# Reading a nanobody interface with a peroxiredoxin, edit by edit

The target is a thioredoxin-dependent peroxiredoxin from Planctomycetota, or possibly one domain of it: MASLQVGDLVPDLSGTDQSGRTVRLSDFRGQCVVLFFYPKNNTPVCTQEACRFRDLHEEFVEENTVVIGVSGDSEASHQQFADKQRLPYVLISDSAGTWRGAFGVPRMLALFPGRVTYVVDPEGRIRHITNSAMNAQRHVDEAREAVRAIRGQAGG

The starting binder is a 121-residue nanobody: QVQLQESGGGLVQAGGSLRLSCAASGRITFISRMGWYRQAPGKERELVATIGYSGRTKYADSVRGRFTIARDNAKNTVYLQMNSLNPEDTAVYYCNARSVYNYYRDSIDYWGQGTQVTVSS

Predicted starting complex, target first:
């Protein structure tokens, strides 16, 4: 399958965060997951996106939601980025492209790693996808709305 | 290690106003929420008001409409404007800062030493 779509079950991937800890996607069953793929640390749009997720991170946590960023940068680069920008959430090093490949993340202009955010429900299914190369705020705002919609449906 | 410095407490007549401030310093992690709690003699510490980084506020019912919380994110400083004070507001007011991480709800709370607010009738 070339790209995952809304309704699809996310694959059970594992990777290493900026602190060297192993993170497995199936560990988050029972919670929502906001998984945002971004091209590269320390670039303007990526920094805006990461910092807005940071600024609103408490709101995601209150909604029983984990935020995970994914890029091809090394663990050391992620640690530096997280320290510089004070990022409180997980950054996964996808240097081999395994996570991007498993999701079939669309490329930007067919040539560059795309900027795509997936909102995953507590059962591990994709409920929302934001694909926007330049609008960092849209990724965060749409993720927040999607999480609230999932939580509202579960509550009633 | 985050250190919190409160200021602005003191003695005030009923109906008066005070403004508390609290600045965070030291090794600064991202502070998700800042706020104020208070403890009167013989009572448990209770929430007064908190404010998140995005500006979302929470107030105790007893202070709603009289107290206003505000935050300067660039200075890691929280303010509490207290209007229409009454003797029941007399307490030690403690600044709180909270950092929140991930799904496991790992959080770290930092507390100030407290500042006395006394409202005379």

The site centers on a charged helical stretch of the target that includes Arg54, Asp55, Glu58 and Glu59, with loop residues Arg86 and Pro88 nearby. Initially, the binder's CDR1 meets it through Phe30 and Arg33, CDR2 through Tyr53, Ser54 and Arg56, and CDR3 through Val100, Tyr101 and Tyr103. Numbering runs sequentially along each chain, without an antibody scheme.

All structures here are predictions, and each effect is computed at the interface rather than measured. Every mutant is built on the running best and compared with it.

## 1. Phe30Leu

With Phe30Leu in CDR1, predicted affinity falls sharply. The phenylalanine lies against the target's Arg54, Asp55 and Arg86, whereas the leucine mutant has no reliable modelled placement. A flat ring can shelter arginine side chains, and a smaller, branched group probably cannot fill that role. The starting design remains the running best.

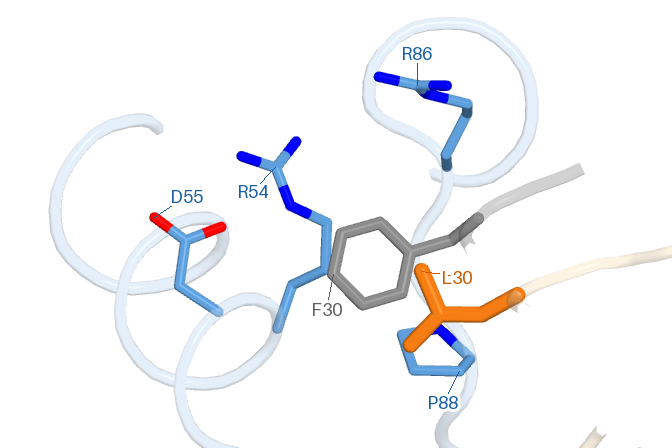
Phe30Leu near target Arg54, Asp55, Arg86 and Pro88, with the old side chain gray, the new one orange and target residues blue. Only one of the repeated predictions is pictured each time, with dashes for its possible hydrogen bonds; the text goes by what most predictions agree on, which may be fewer bonds.

## 2. Gly52Thr

Gly52Thr in CDR2 is computed to be favorable. Glycine only grazes the target's Glu58, while threonine rests against it, plausibly filling a small gap.

The binder also shifts. Its Phe30 trades target Arg86 for His57 and Pro88, its Ser32 gains a hydrogen bond to Glu58, and its Val100 and Tyr101 leave Val61 and Pro88, respectively. The benefit may therefore come partly from the new seating. This mutant becomes the running best.

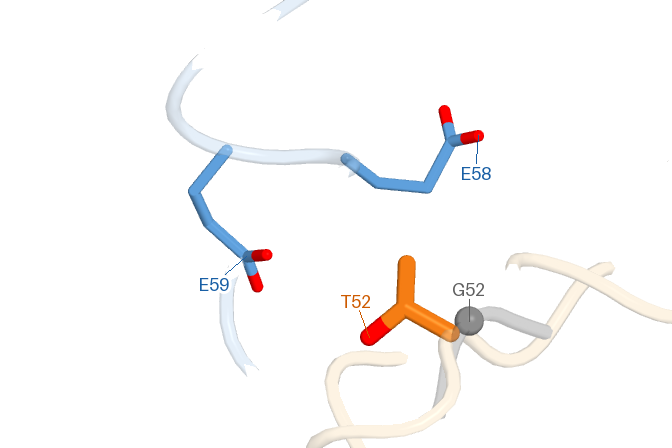
Gly52Thr beside target Glu58 and Glu59.

## 3. Ser99Asn

Predicted affinity falls with Ser99Asn in CDR3. Neither side chain makes a consistent contact with the target. The binder's Arg56 does end up near the target's Arg148, a potentially repulsive pairing, but the contacts offer no direct explanation. Ser99 stays.

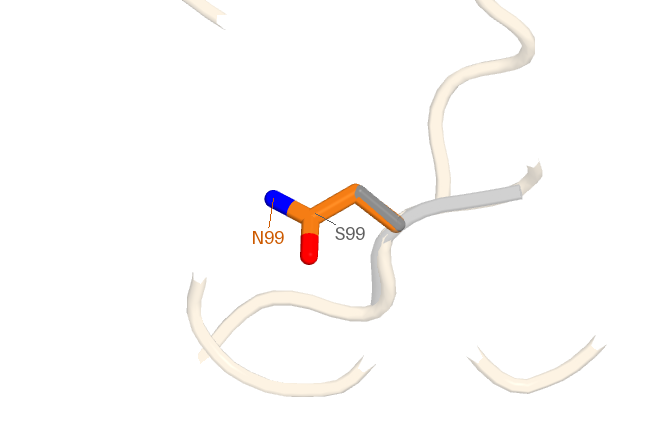
Ser99Asn, with no target residue near enough to be drawn.

## 4. Tyr103Phe

Tyr103Phe, also in CDR3, is computed to be unfavorable. Tyrosine lies against the target's Gln18, Tyr89 and Val90. Phenylalanine keeps Tyr89 and picks up Pro88, but loses the other two. The hydroxyl may suit this partly polar patch, although no hydrogen bond is evident here. The edit is dropped.

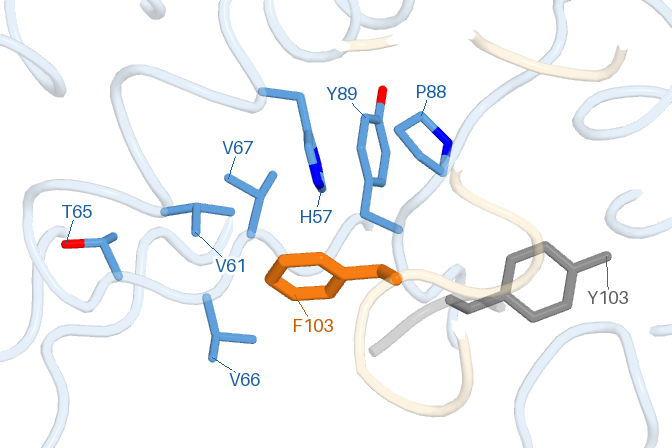
Tyr103Phe with target residues including His57, Val61, Pro88 and Tyr89.

## 5. Ser54Asp

Ser54Asp in CDR2 raises predicted affinity. Serine hydrogen-bonds to the target's Glu59 and makes a backbone-to-backbone bond with Asp55. Aspartate instead sits against target Leu56, with its negative charge close to Glu59, and the binder's Arg56 loses its salt bridge to that glutamate.

The Leu56 contact may help, but these changes look mostly costly and do not really explain the gain. Asp54 joins Thr52 in the running best.

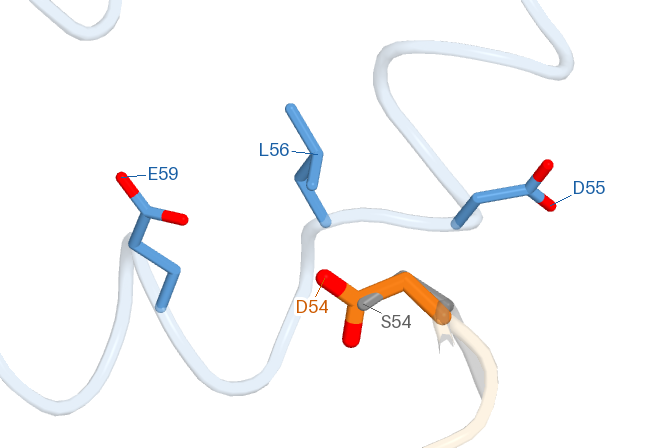
Ser54Asp next to target Asp55, Leu56 and Glu59.

## 6. Thr52His

For Thr52His, predicted affinity drops steeply. Threonine's contact with the target's Glu58 gives way to a complex that cannot be modelled with confidence. Taken with the original glycine, this suggests a space that accommodates a small side chain but not an imidazole ring. Thr52 is retained.

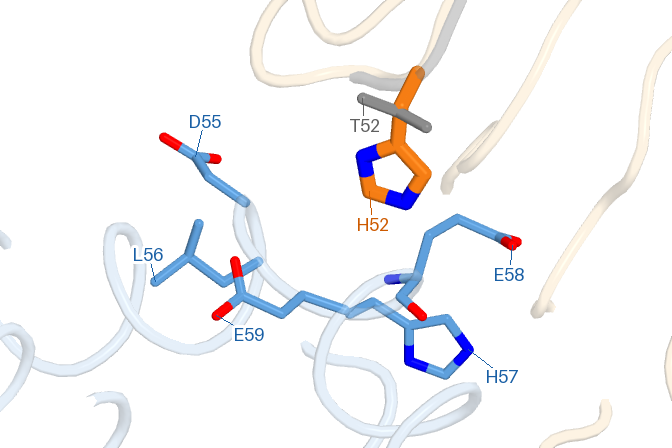
Thr52His, with the mutant laid onto the earlier design's pose, near target His57, Glu58 and Glu59.

## 7. Tyr104Phe

Tyr104Phe in CDR3 is computed to be strongly unfavorable. Tyrosine hydrogen-bonds to the target's Asp17 and nestles against Val23 and Val90. Phenylalanine loses all of these and lands on Thr65 and Val66. The hydroxyl probably helps hold the ring in place, and the running best keeps it.

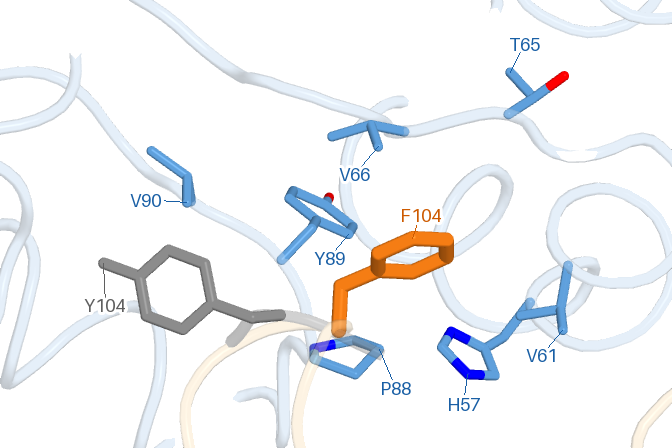
Tyr104Phe with target residues including Thr65, Val66 and Val90.

## 8. Tyr104Trp

Predicted affinity also falls with Tyr104Trp, though less severely. Tryptophan preserves the hydrogen bond to target Asp17 and the contacts with Val23 and Val90, and adds Phe28. Its ring NH can stand in as a donor, but the larger ring may fit less comfortably. The contacts alone do not account for the loss, and the edit is set aside.

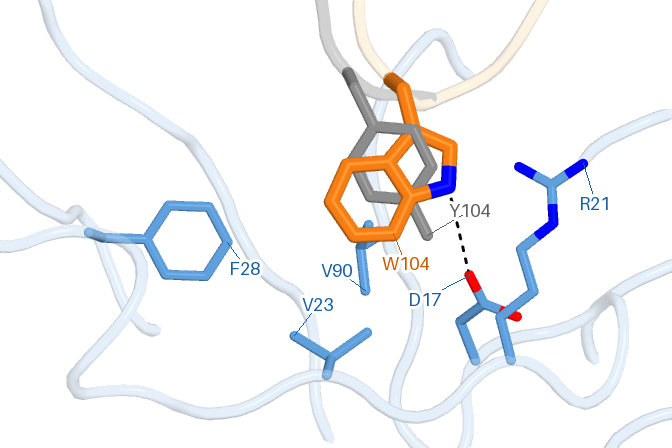
Tyr104Trp among target Asp17, Arg21, Val23, Phe28 and Val90.

## 9. Ser32Thr

Ser32Thr in CDR1 brings a large fall in predicted affinity. Both residues touch the target's His57 and hydrogen-bond to Glu58, but threonine no longer packs against that glutamate. The binder's Phe30 also loses His57 and Pro88, and its Tyr53 loses Arg54. One extra methyl group seems enough to unseat the neighboring rings, so serine stays.

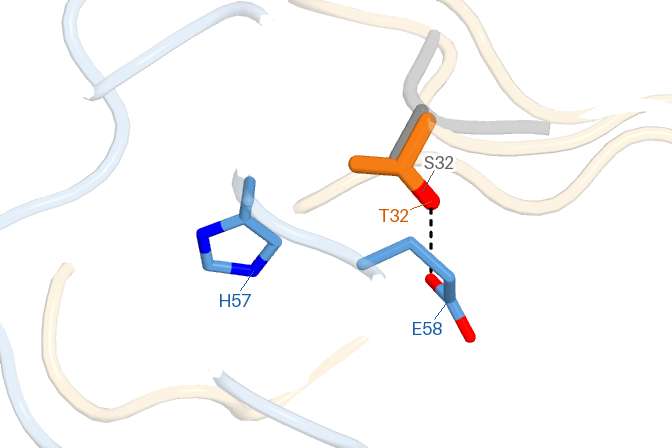
Ser32Thr beside target His57 and Glu58.

## 10. Tyr104Arg

Tyr104Arg is computed to be unfavorable. Arginine touches the target's Phe28 but gives up tyrosine's bond to Asp17 and its contacts with Val23 and Val90. The binder's Tyr53 also parts from target Arg54.

No salt bridge forms with Asp17. Across these substitutions, the spot appears to prefer tyrosine's particular combination of ring size and hydroxyl. Tyr104 remains.

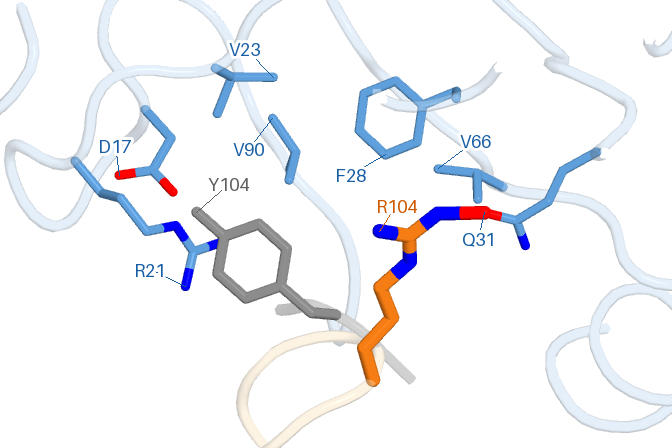
Tyr104Arg with target residues including Asp17, Val23, Phe28 and Val90.

## 11. Tyr103Phe

Tyr103Phe, now on the background containing Asp54, again lowers predicted affinity. This time both rings contact the same target residues: Gln18, Tyr89 and Val90. The preference for the hydroxyl thus holds on both backgrounds, though here no lost contact explains it. The running best is unchanged.

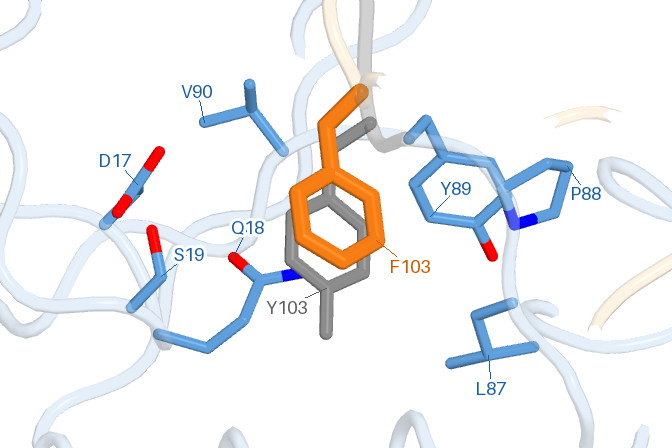
Tyr103Phe with target residues including Gln18, Tyr89 and Val90.

## 12. Ile28Arg

Ile28Arg in CDR1 is computed to be highly unfavorable. Isoleucine has no persistent target contact, whereas arginine forms a salt bridge with Asp83 and the binder moves.

In CDR3, Val100 gains target Val61 and a backbone hydrogen bond to His57, which the binder's Asn102 now touches too. However, the binder's Phe30 and Ser32 both lose His57, and its Tyr53 loses Arg54. The new salt bridge apparently comes at the expense of more valuable packing. Ile28 is kept.

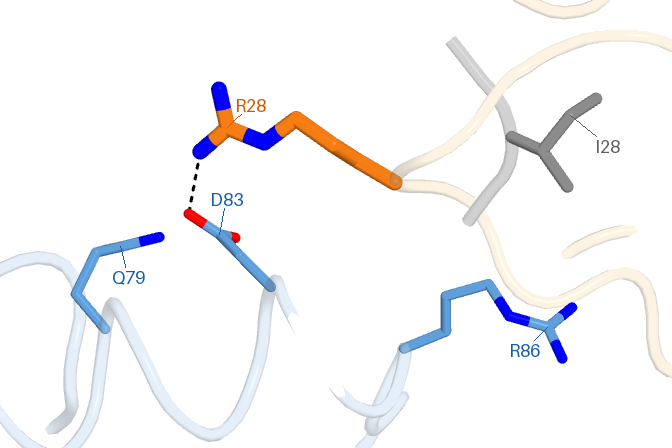
Ile28Arg, with the old binder laid onto the new pose, near target Gln79, Asp83 and Arg86.

## 13. Tyr53Arg

Predicted affinity plunges with Tyr53Arg in CDR2. Tyrosine covers the target's Arg54 and Asp55, while the arginine mutant yields no dependable binding geometry. Pairing with Asp55 is conceivable, but losing the ring and placing a positive charge beside target Arg54 likely cost more. The edit is not carried forward.

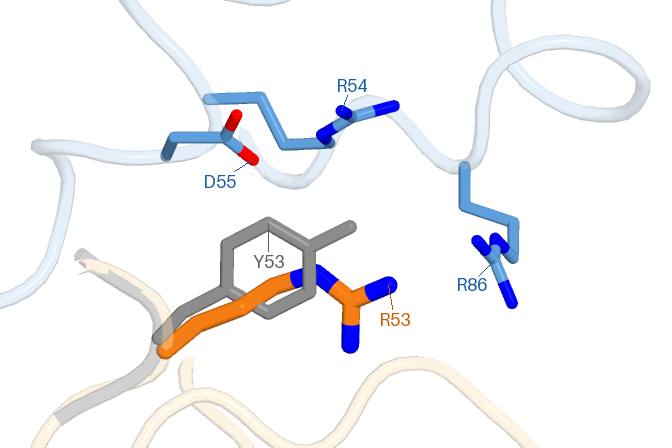
Tyr53Arg near target Arg54, Asp55 and Arg86.

## 14. Thr29Phe

Thr29Phe in CDR1 is computed to be favorable. Threonine just brushes the target's Arg86, but phenylalanine spreads over Arg86, Leu87 and Pro88. The arginine's long side chain and the two nonpolar residues plausibly make a good bed for a ring.

CDR3 adjusts too. Tyr103 exchanges target Val90 for Ala82 and a hydrogen bond to Asp83, Tyr104 adds packing against Asp17, and Val100 leaves Pro88. This is the new running best, carrying Phe29, Thr52 and Asp54.

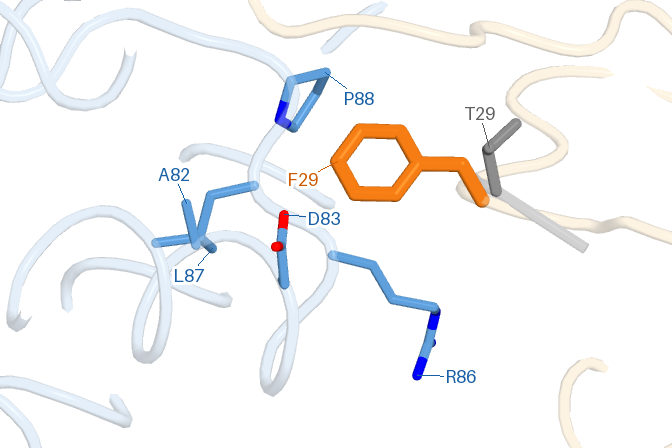
Thr29Phe with target Ala82, Asp83, Arg86, Leu87 and Pro88.

## 15. Phe30Gly

Phe30Gly makes predicted affinity fall dramatically. The ring sits against the target's Arg54, His57 and Pro88, and without it no convincing complex emerges. As with leucine earlier, a smaller residue seems unable to anchor CDR1, even with Phe29 now next door. Phe30 stays.

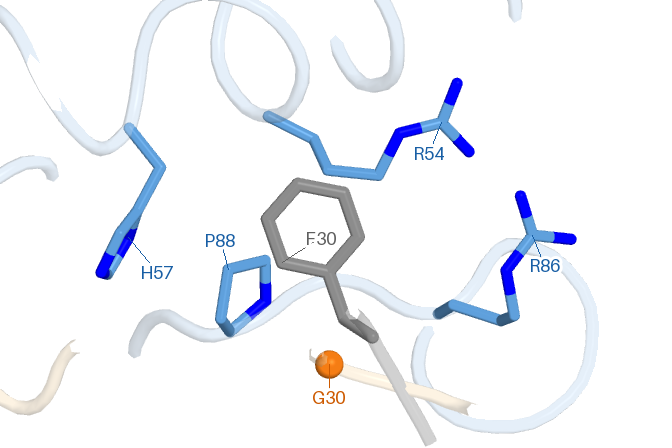
Phe30Gly, with the mutant laid onto the earlier design's pose, near target Arg54, His57, Arg86 and Pro88.

## 16. Ser32Gly

Ser32Gly is computed to be very unfavorable. Serine fits against the target's His57 and Glu58 and hydrogen-bonds to the latter, whereas glycine hardly reaches Glu58. The binder's Val100 regains Pro88, evidently without compensating. Since threonine also fares badly, this position seems to need both a hydroxyl and minimal bulk. Serine is retained.

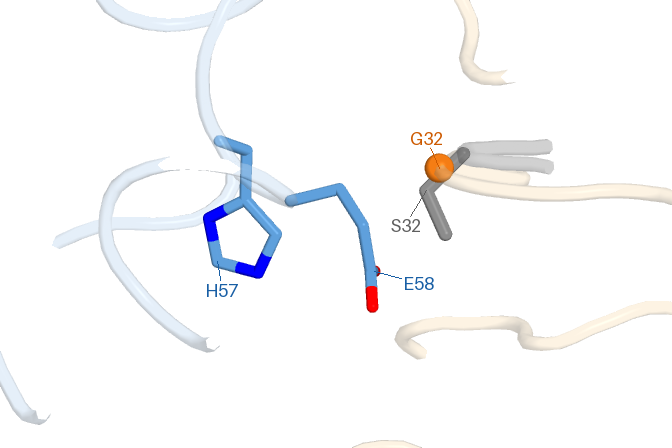
Ser32Gly beside target His57 and Glu58.

## 17. Phe29Lys

With Phe29Lys, predicted affinity falls a long way. Lysine abandons the ring's contacts with target Leu87 and Pro88 and only skims Arg86, whose charge may repel it.

The earlier CDR3 adjustment largely reverses. Tyr103 swaps target Ala82 and Asp83 for Pro88 and Val90, Tyr104 loses its packing on Asp17, and Val100 returns to Pro88. This supports the idea that Phe29 also helps position CDR3, and the ring is kept.

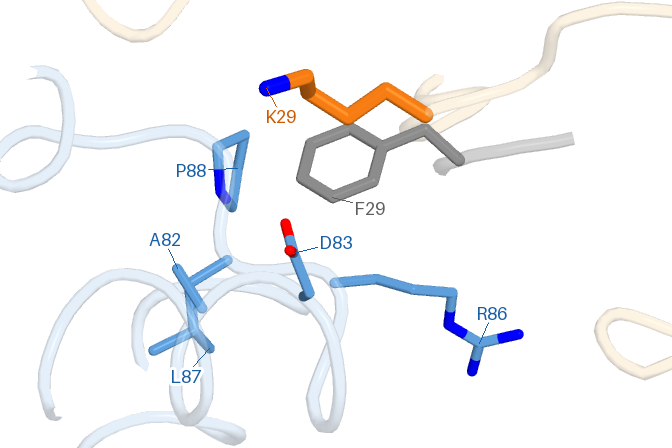
Phe29Lys with target Ala82, Asp83, Arg86, Leu87 and Pro88.

## 18. Phe30Trp

Phe30Trp is computed to be strongly unfavorable. Tryptophan keeps phenylalanine's contacts with the target's Arg54, His57 and Pro88 and adds Arg86. Yet the binder's Ser32 loses His57 and its Tyr103 loses Tyr89, suggesting that the bigger ring displaces other parts of the interface. Both smaller and larger replacements fare poorly here, and Phe30 remains.

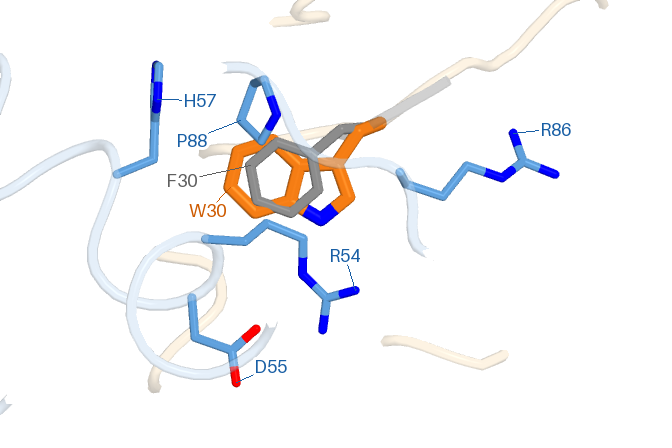
Phe30Trp among target Arg54, Asp55, His57, Arg86 and Pro88.

## What this target wants from a binder

The best design overall carries Thr29Phe + Gly52Thr + Ser54Asp. Its interface is confidently modelled, and its predicted affinity is far above that of the start.

Its sequence is: QVQLQESGGGLVQAGGSLRLSCAASGRIFFISRMGWYRQAPGKERELVATITYDGRTKYADSVRGRFTIARDNAKNTVYLQMNSLNPEDTAVYYCNARSVYNYYRDSIDYWGQGTQVTVSS

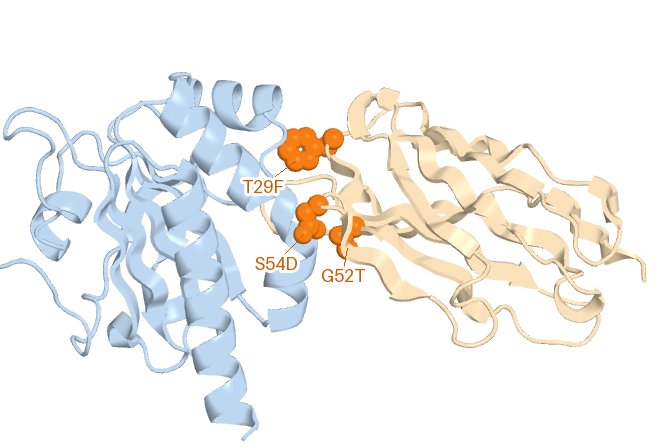
The whole final complex, with the target pale blue, the binder pale orange and side chains that differ from the start as orange spheres.

The predictions favor aromatic rings of the right size across the target's Arg54, His57 and the loop from Arg86 to Pro88. That means phenylalanine at binder positions 29 and 30, and tyrosine at 53, which in the best design also hydrogen-bonds to target Arg86.

Around target Glu58, they favor small hydroxyl-bearing residues, with serine at binder position 32 and threonine at 52. Aspartate is preferred to serine at binder position 54, for unclear reasons. The binder's Arg98 and Arg56 form salt bridges with target Glu58 and Glu62, respectively, though neither is tested by an edit.

In CDR3, the predictions favor tyrosine at both 103 and 104. Tyr103 lies against target Gln18, Ala82 and Tyr89 and hydrogen-bonds to Asp83, while Tyr104 rests on Arg21 and Val90 and hydrogen-bonds to Asp17 and Ser19.

They argue against removing those hydroxyls, resizing binder residues 30 or 32, putting a ring at 52, or introducing positive charge at 28, 29, 53 or 104. An extra contact is no guarantee of higher predicted affinity, especially when it disturbs the packing around the target's Arg54 and His57.